A minibinder for a tRNA adenosine deaminase

The binder covers a mixed surface on the tRNA(adenine(34)) deaminase of Micromonosporaceae: an exposed strand with its adjoining loop, an alanine-rich helix and the start of the chain. Binding is judged throughout from predicted structures, so every contact and outcome is computed and none is measured.

Target sequence: MTPDELVGAALEAAEEGLAVGEQPIGAVVLLGDEFIGRAYTQERTSGRRLVHADLLAMMQADEALGWRRRPYPVRLAVSLEPCVMCLGAAMAMRVDECYFALESPSDGGAALAAAWRPSPDLPWFAPPKLFGGIRREESRSLFRRYCETAPESGARRWAQSLLTVSSPSTGP

Starting binder, 68 residues: QRRPAPTVAYINLDDGDDEALTARVERHLRRGDVVILVPGPNSQEADEFRRRLSRIYNRAWELYRAAQ

A model of the two together, with the target as the first chain:
């Protein structure tokens, strides 16, 4: 599967979350080309702060993999840049590759990942390689739809801030 | 050696052909950068743009891993 297809699957999950009133964040985890996790964020429907799409998808993947040998890369795709918490989960379960659509400057983990230097005593606790901007405008569009229907709240204000992130410009 | 400041590298798809951009993405990966490909003023989000982005990422990642 290509990065485009991986993020496409995450966007489908995000749309399902949007349909039930969640912020439109979806995630998938693959072992090679096999889906082993799929979720949308459930903070609203569960009343829980930690039930992020990427964390839920990674928990499913972690259960599916256990301690077994991994003959293929573990790939995470998310409709939004993983937050700092979910980046930490990706390190802990040793995700190899992460593909994402829309950047999230206020809470995103990309800068932490770029700065992370693994300890020689725990060299596997390292960020995945991150690749962003895949189908960015589709993710932005989902957040725009969320903002059009969501009640005034901190979540809506945060989603509003995403509508202008990494917009095309006239030059570098 | 001093490490460069951490960076999220934005690479404009208008800046070169697939081979040149693949090499740039690989170079950023070697530096430890997070890479984000973006359209330029003359690009549009379209099926070809999306496929091109995926090809560049896949190829750059393959080259990076082969060099490790």
């Amino acid at each position: 599967m290509t990065p485009d297809e991986l993020v496409g699957a995450a966007l489908e999950a995000a749309e399902e979350g949007l349909a039930v009133g969640e912020q439109p964040i979806g995630a998938v985890v693959l072992l090679g080309d096999e889906f082993i996790g799929r979720a949308y964020t459930q903070e609203r429907t569960s009343g829980r702060r930690l039930v992020h799409a990427d964390l839920l998808a990674m928990m499913q993947a972690d259960e599916a993999l256990g301690w077994r040998r991994r003959p293929y890369p573990v790939r995470l795709a998310v409709s939004l840049e993983p937050c700092v918490m979910c980046l930490g989960a990706a390190m802990a379960m040793r995700v190899d590759e992460c593909y994402f659509a829309l950047e999230s400057p206020s809470d995103g983990g990309a800068a932490l990942a770029a700065a992370w230097r693994p300890s020689p005593d725990l060299p596997w606790f390292a960020p995945p390689k991150l690749f962003g901007g895949i189908r960015r405008e589709e993710s932005r569009s989902l957040f725009r739809r969320y903002c059009e229907t969501a009640p005034e709240s901190g979540a809506r204000r945060w989603a509003q801030s995403l509508l202008t992130v990494s917009s095309p410009s006239t030059g570098p | 050696q001093r490490r460069p400041a951490p960076t999220v590298a934005y690479i404009n798809l208008d800046d070169g052909d697939d081979e040149a951009l693949t090499a740039r993405v690989e170079r950023h990966l070697r530096r430890g950068d997070v890479v984000i490909l973006v359209p330029g003023p003359n690009s549009q989000e379209a099926d070809e743009f999306r496929r091109r982005l995926s090809r560049i990422y896949n190829r750059a990642w393959e080259l990076y891993r082969a060099a490790q």

At the start, the binder's second strand runs beside target L130 to G132, while its second helix reaches from target P3 and D4 across I134 and F131 to E97. Each trial mutates the binder and is compared with the baseline, the best design so far.

1. Is the G32W+S54F variant predicted to be the better binder? No, predicted far worse, with no reliable docking. Binder S54 sits against target P3 and hydrogen-bonds to the D4 backbone, while loop residue G32 only grazes target A114 and K129. Phenylalanine lacks the hydroxyl and tryptophan restricts a flexible loop, so either could be responsible.

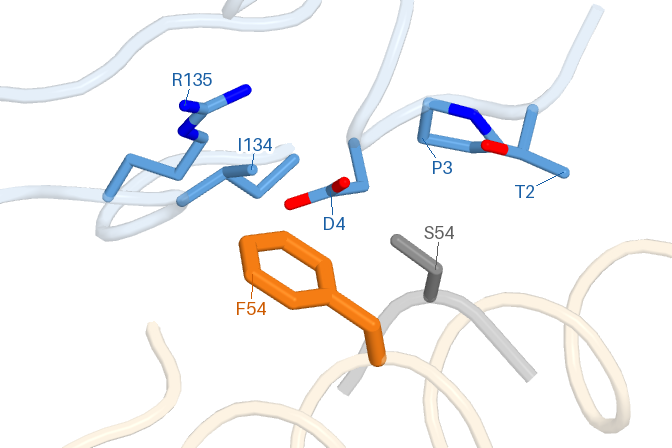
S54F near target P3, D4 and I134, with the old side chain gray, the new one orange and target residues blue. In every panel, a dashed line is a polar contact in that particular model; the description keeps to bonds found in a majority of the models.

2. What's the likely effect of G32W+V35H+I36S+L37E? Likely a large loss in binding, and the complex becomes uncertain. In the baseline's second strand, V35 pairs backbones with target G132, I36 rests on target F100, E103 and G132, and L37 makes a backbone hydrogen bond to target R136. Turning this hydrophobic run polar may undermine both packing and fold, though G32W clouds the reading.

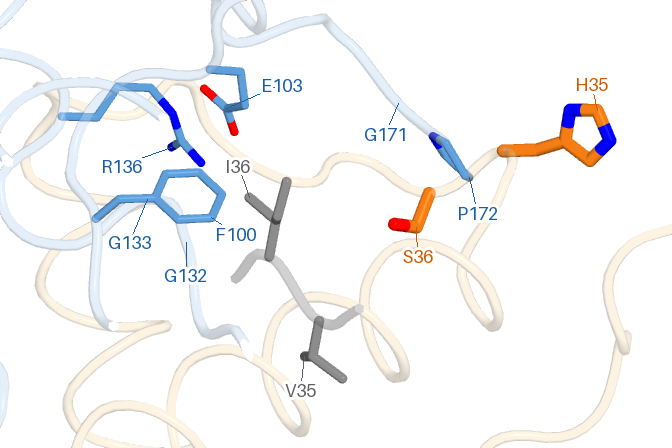
I36S and V35H laid onto the earlier design's pose, near target F100, E103 and G132.

3. How's binding affected by V34F+V35P? Very negatively, by prediction: no dependable pose emerges. Binder V34 nestles against target A110, A114 and L130, where a ring needs more room. Proline has no backbone NH and suits strands poorly, so V35P plausibly disrupts the pairing with target G132.

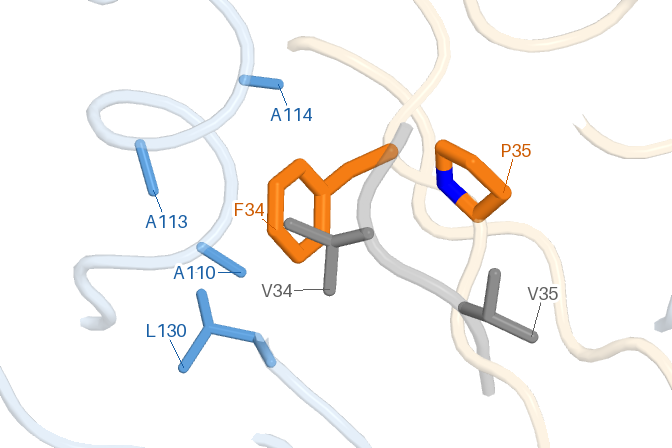
V34F and V35P with target A110, A114 and L130.

4. Is the N12D+L13M variant predicted to bind better? Yes, predicted better, and it becomes the baseline. These positions, at the end of the binder's first strand and in the following loop, make no lasting target contact before or after. Nearby binder Y10, however, gains a hydrogen bond to target E103 and packing against S167 and P168. The benefit may be indirect, through the placement of that tyrosine.

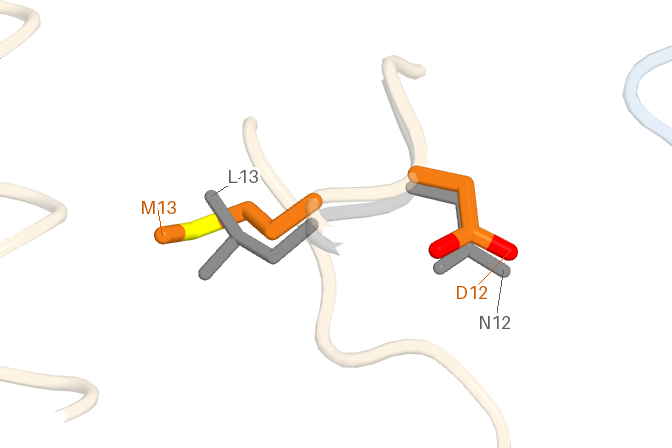
N12D and L13M, with no target residue close enough to be drawn.

5. What's the likely effect of V38L+R51E+L53Q+N58E? Likely a gain in binding, and all four carry forward. On the second helix, Q53 keeps leucine's packing on target I134 and adds a hydrogen bond to the G133 backbone, while E58 extends its contact from target P3 to T2. The longer strand residue L38 settles against target R136, and binder L29 now meets target K129. Binder position 51 stays clear of the interface. Better reach and an added polar bond could both contribute.

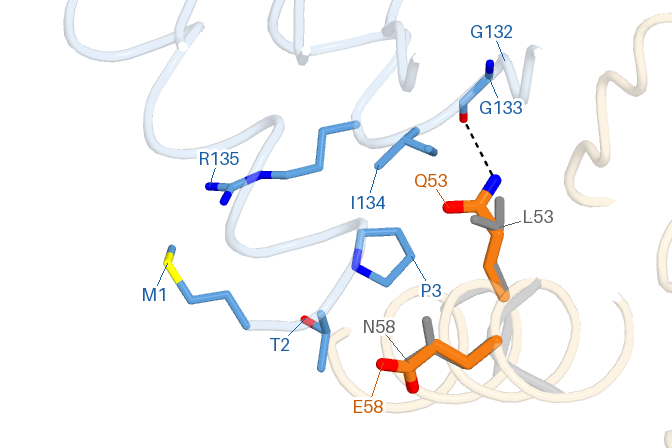
L53Q and N58E with target T2, P3, G133 and I134.

6. How's binding affected by V8F+R65K? It isn't, really, in the prediction, so the baseline stays. On the first strand, F8 keeps valine's contact with target A110 and also reaches E81, E103 and A111. On the second helix, K65 gives up arginine's faint touch on target P73. The broader contact brings no net gain, perhaps because it is partly with acidic residues, which are poor partners for a greasy ring.

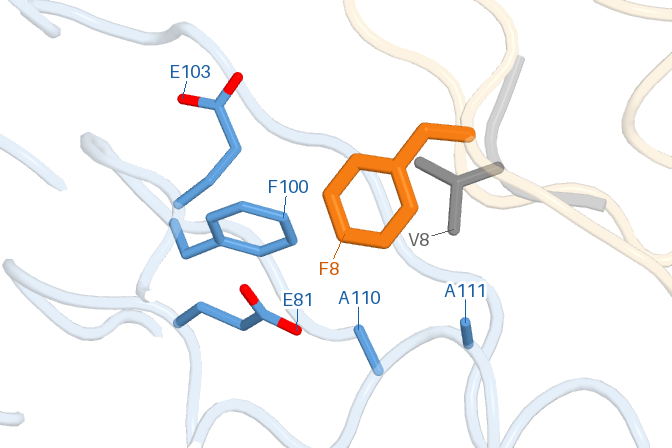
V8F among target E81, E103, A110 and A111.

7. Is L29A+R50Y+Q53L+Y64F predicted to improve the binder? No, predicted far worse, without a trustworthy complex. The mutations remove the groups behind binder R50's salt bridge to target D4, Q53's hydrogen bond to target G133 and Y64's to target K129. They also shorten first-helix L29, which leans on target K129 and F131. The losses may add up, but their shares are unknown.

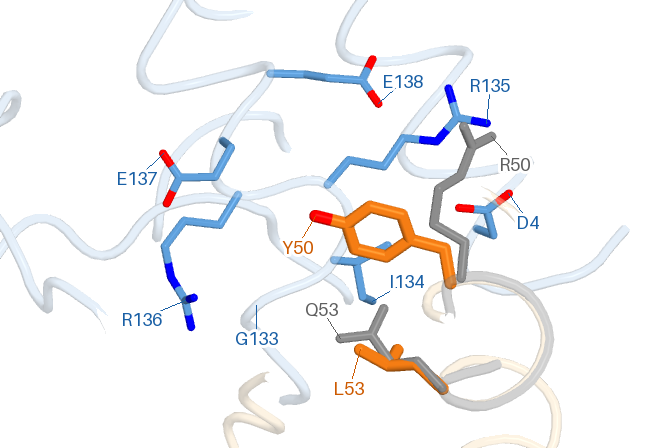
R50Y and Q53L near target D4, G133, I134 and R135.

8. What's the likely effect of E45S+S54F? Likely a large loss in binding, with the binder's placement unresolved. Loop residue E45 has no persistent target contact in this baseline, whereas binder S54 fits against target P3 and the D4 backbone. Suspicion therefore falls on S54F, which also features in trial 1.

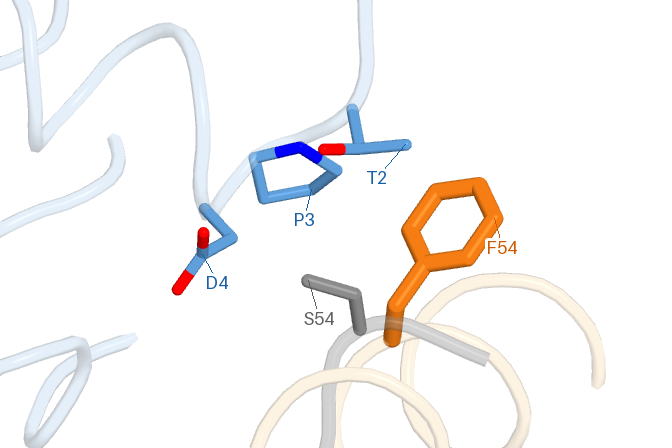
S54F beside target T2, P3 and D4.

9. How's binding affected by R50W+S54F? The predicted effect is strongly negative, and docking is again unreliable. These binder residues lie a helical turn apart, and both engage target D4: R50 through a salt bridge, S54 through a hydrogen bond to its backbone. Large aromatics give up that chemistry and probably crowd the start of the target chain.

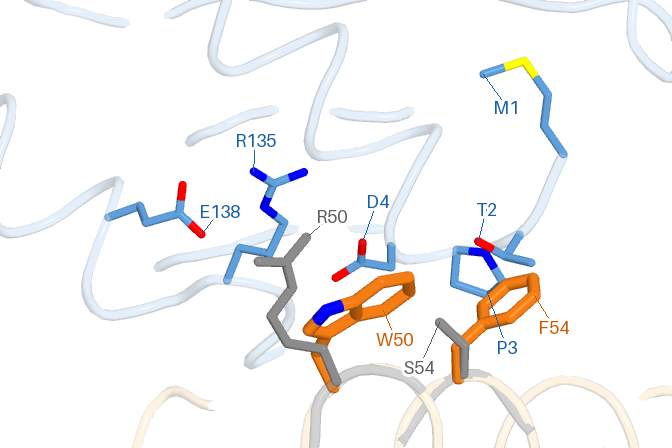
R50W and S54F laid onto the earlier design's pose, near target P3, D4 and R135.

10. Is the D33S+W61L variant predicted to be the better binder? Yes, predicted better, making it the new baseline. On the second helix, L61 still packs against target E97 and F131 but gives up tryptophan's hydrogen bond to E97 and its contact with K129. Binder R65 now forms a salt bridge with target E97, while loop residue S33 merely brushes target L130. The smaller leucine may make room for the arginine, though removing the charge at binder 33 could also help.

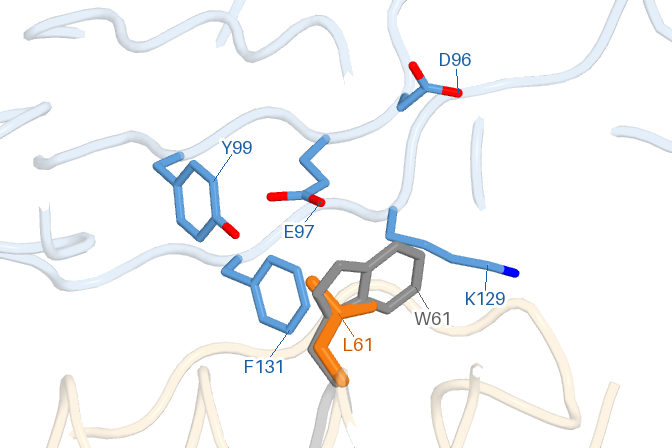
W61L with target E97, K129 and F131.

11. What's the likely effect of L37H+E58D? Likely a large loss in binding. Strand residue H37 gains a backbone hydrogen bond with target G132, which leucine only skims, and binder Y57 now touches target P3. But the shorter D58 keeps target P3 while losing T2, and binder Y10 loses its hold on target E103 and S167. The loss may reflect a shift that pulls Y10 away, outweighing the new bond.

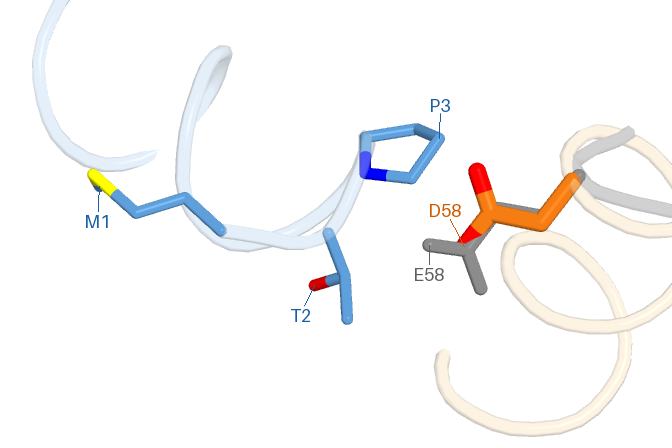
E58D beside target M1, T2 and P3.

12. How's binding affected by V8I+V34K+E58Y+R65F? Very negatively, the modelling suggests, as it yields no convincing pose. V34K puts a charge against hydrophobic target F100, A110 and L130, and R65F removes the salt bridge to target E97. E58Y adds bulk by target T2 and P3, while V8I is a mild change at target A110. Burying lysine is a plausible cause, but it is not tested alone.

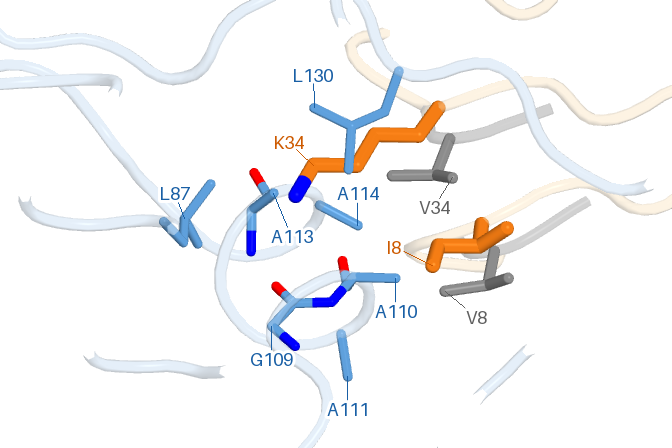
V34K and V8I laid onto the earlier design's pose, near target A110, A114 and L130.

13. Is the T7I+V8I variant predicted to bind better? No, predicted comparable, and neither mutation is kept. Binder position 7 still only grazes target A114, and I8 adds target A111 to its contact with A110. This alanine-rich surface seems to accept extra bulk without rewarding it, making V8I an unlikely culprit in trial 12.

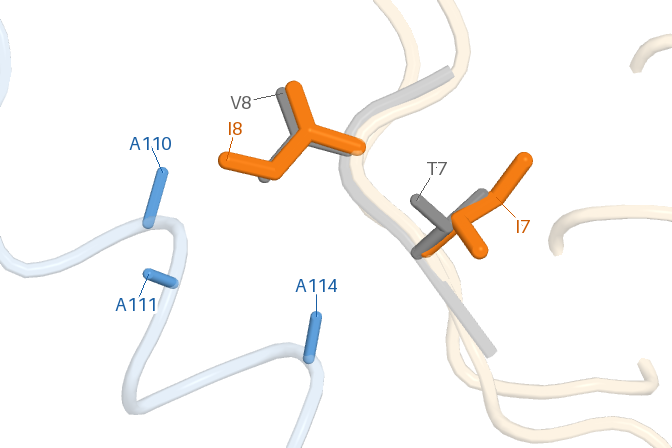
V8I and T7I against target A110, A111 and A114.

14. What's the likely effect of V25L+S33K+V34M+R65L? Likely a large loss in binding. Binder M34 keeps valine's hydrophobic partners, but L65 cannot form the salt bridge to target E97, and L25 and K33 lose faint contacts with target F131 and L130, respectively. Binder T7 gains target A111, yet V8 leaves target A110 and L29 loses its backbone hydrogen bond to target K129. The damage appears to be spread across the interface.

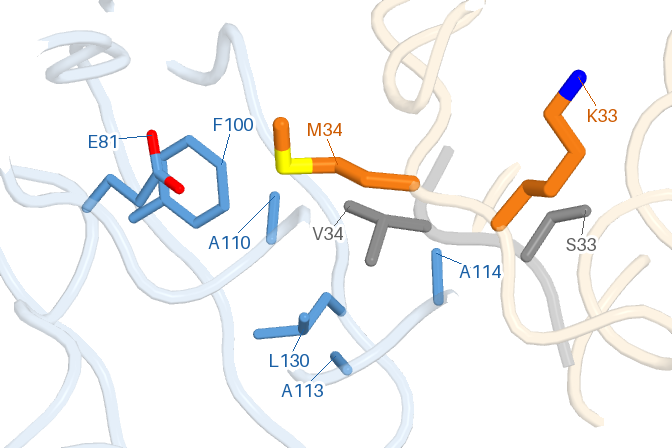
V34M and S33K near target F100, A110 and L130.

15. How's binding affected by L29I+L61F? Hardly at all, as predicted, and the baseline stands. Binder I29 preserves leucine's contacts with target K129 and F131. Binder F61 adds target K129 to E97 and F131, and V25 closes on target F131. Meanwhile, binder R65 loses its salt bridge to target E97, and Y64 its hydrogen bond to target K129. Extra packing may offset the lost polar bonds.

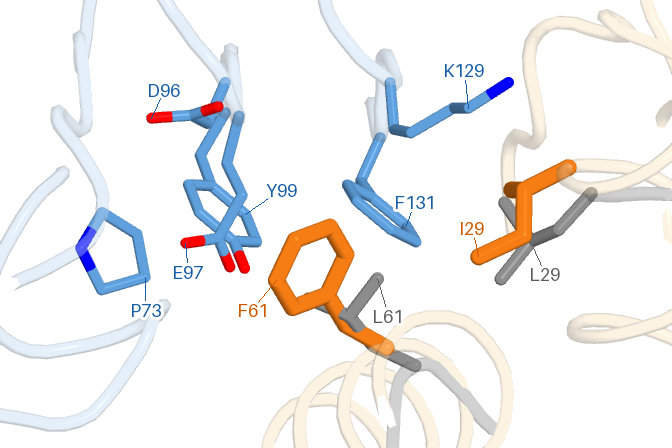
L61F and L29I with target E97, K129 and F131.

16. Is the S54Y+Y57H variant predicted to be the better binder? No, predicted far worse, with no credible docking. Binder Y57 lies on target F131 and I134 and hydrogen-bonds to the G132 backbone, a span the smaller histidine may not match. S54Y again puts a ring beside target P3 and D4, and its hydroxyl probably sits too far out to replace serine's.

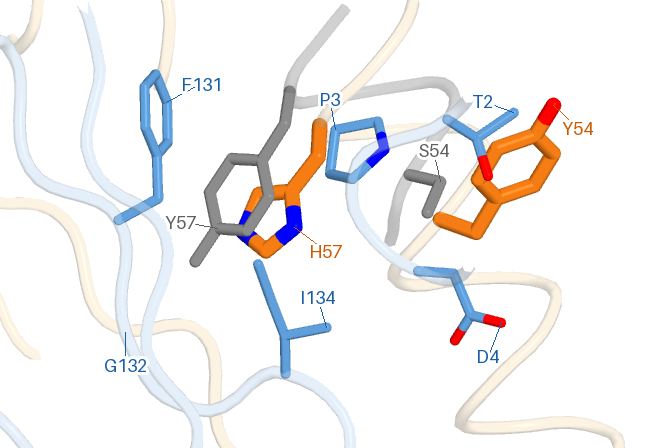
Y57H and S54Y near target P3, D4, F131, G132 and I134.

17. What's the likely effect of P6L+V8Y+V34F+R50Q? Likely a loss in binding. Binder Y8 leaves target A110 for E103, P105 and a hydrogen bond to E81. Binder Q50 trades the salt bridge with target D4 for a hydrogen bond to E138, and L6 loses proline's contact with target R117. Binder F34 keeps its hydrophobic partners, but V35's backbone pairing with target L130 and G132 disappears, as does L29's backbone bond to target K129. The larger rings may wedge the strands apart. That this variant still docks with V34F points toward V35P in trial 3, although the baselines differ.

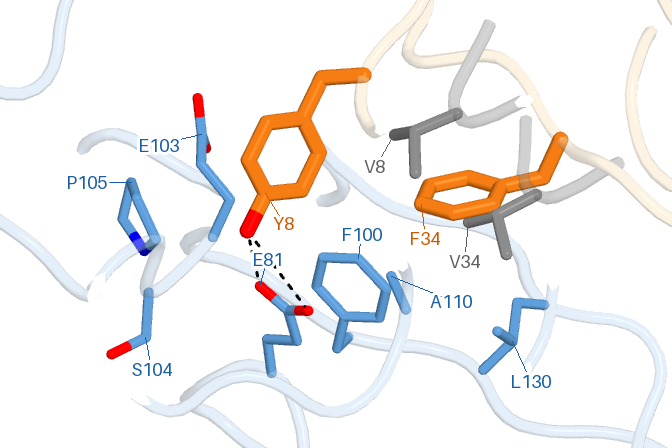
V34F and V8Y among target E81, F100, E103, A110 and L130.

18. How's binding affected by P6A+Y64R? No real change is expected, so the baseline remains. Binder A6 leaves target R117 and just skims A114, while R64 loses tyrosine's hydrogen bond and packing with target K129. Binder L61 picks up that lysine, although L29's backbone bond to it and R65's packing on target E97 are lost. These peripheral contacts appear dispensable here.

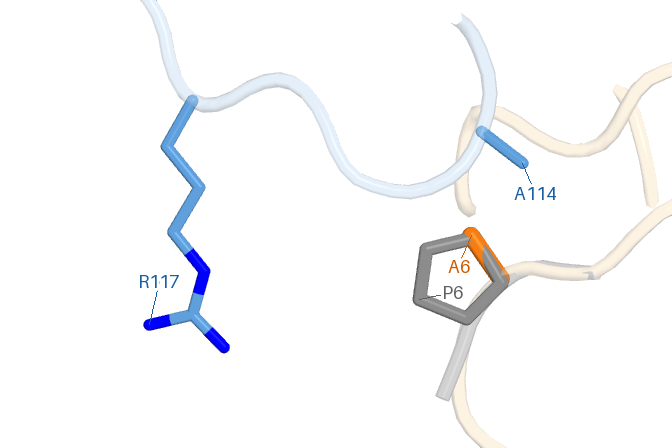
P6A near target A114 and R117.

19. Is I36Q+L61R predicted to improve the binder? No, predicted far worse, leaving the complex ill-defined. Binder I36 covers target F100, E103 and G132, and L61 rests on target E97 and F131. Both mutations put polar groups against a target phenylalanine, probably at a cost in hydrophobic packing. Arginine at 61 could also be repelled by nearby target K129.

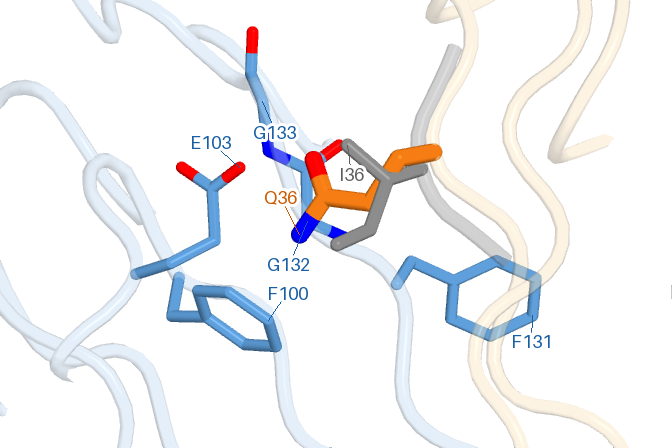
I36Q laid onto the earlier design's pose, near target F100, E103 and G132.

The best design overall is the baseline from trial 10, carrying N12D+L13M+D33S+V38L+R51E+L53Q+N58E+W61L. It is predicted to bind far better than the start, with a confidently modelled interface.

Final sequence: QRRPAPTVAYIDMDDGDDEALTARVERHLRRGSVVILLPGPNSQEADEFRERQSRIYERALELYRAAQ

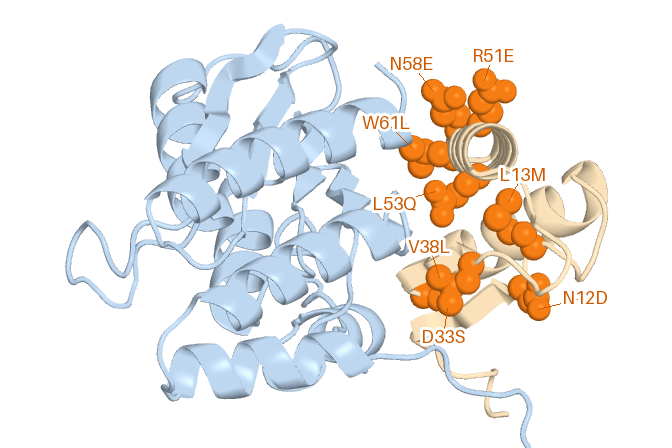
The whole final complex, with the target pale blue, the binder pale orange and side chains that differ from the start as orange spheres.

What does this target want from a binder? Since every trial combines mutations, preferences at single positions are inferences. The predictions favor a strand that pairs with target L130 and G132 through binder V35, flanked by compact hydrophobic V34 and I36 over target F100. Around it, they favor binder Y10 reaching target E103, L38 against target R136, and leucine or isoleucine at binder 29 against target F131.

Along the second helix, the predictions favor binder R50 for the charge of target D4, a small S54 for its backbone, and a long E58 beside target T2 and P3. Binder Q53 and Y57 combine packing on target I134 with hydrogen bonds to the target backbone. Binder L61 covers target F131 while R65 pairs with target E97, though a variant with phenylalanine at 61 fares similarly without that bridge.

The predictions argue against aromatics at binder 54, proline in the pairing strand, a charge at binder 34, polar residues at binder 36 and tryptophan at binder 32. Binder positions 6 to 8 and 64 tolerate some change, but extra contact at 8 brings no predicted gain.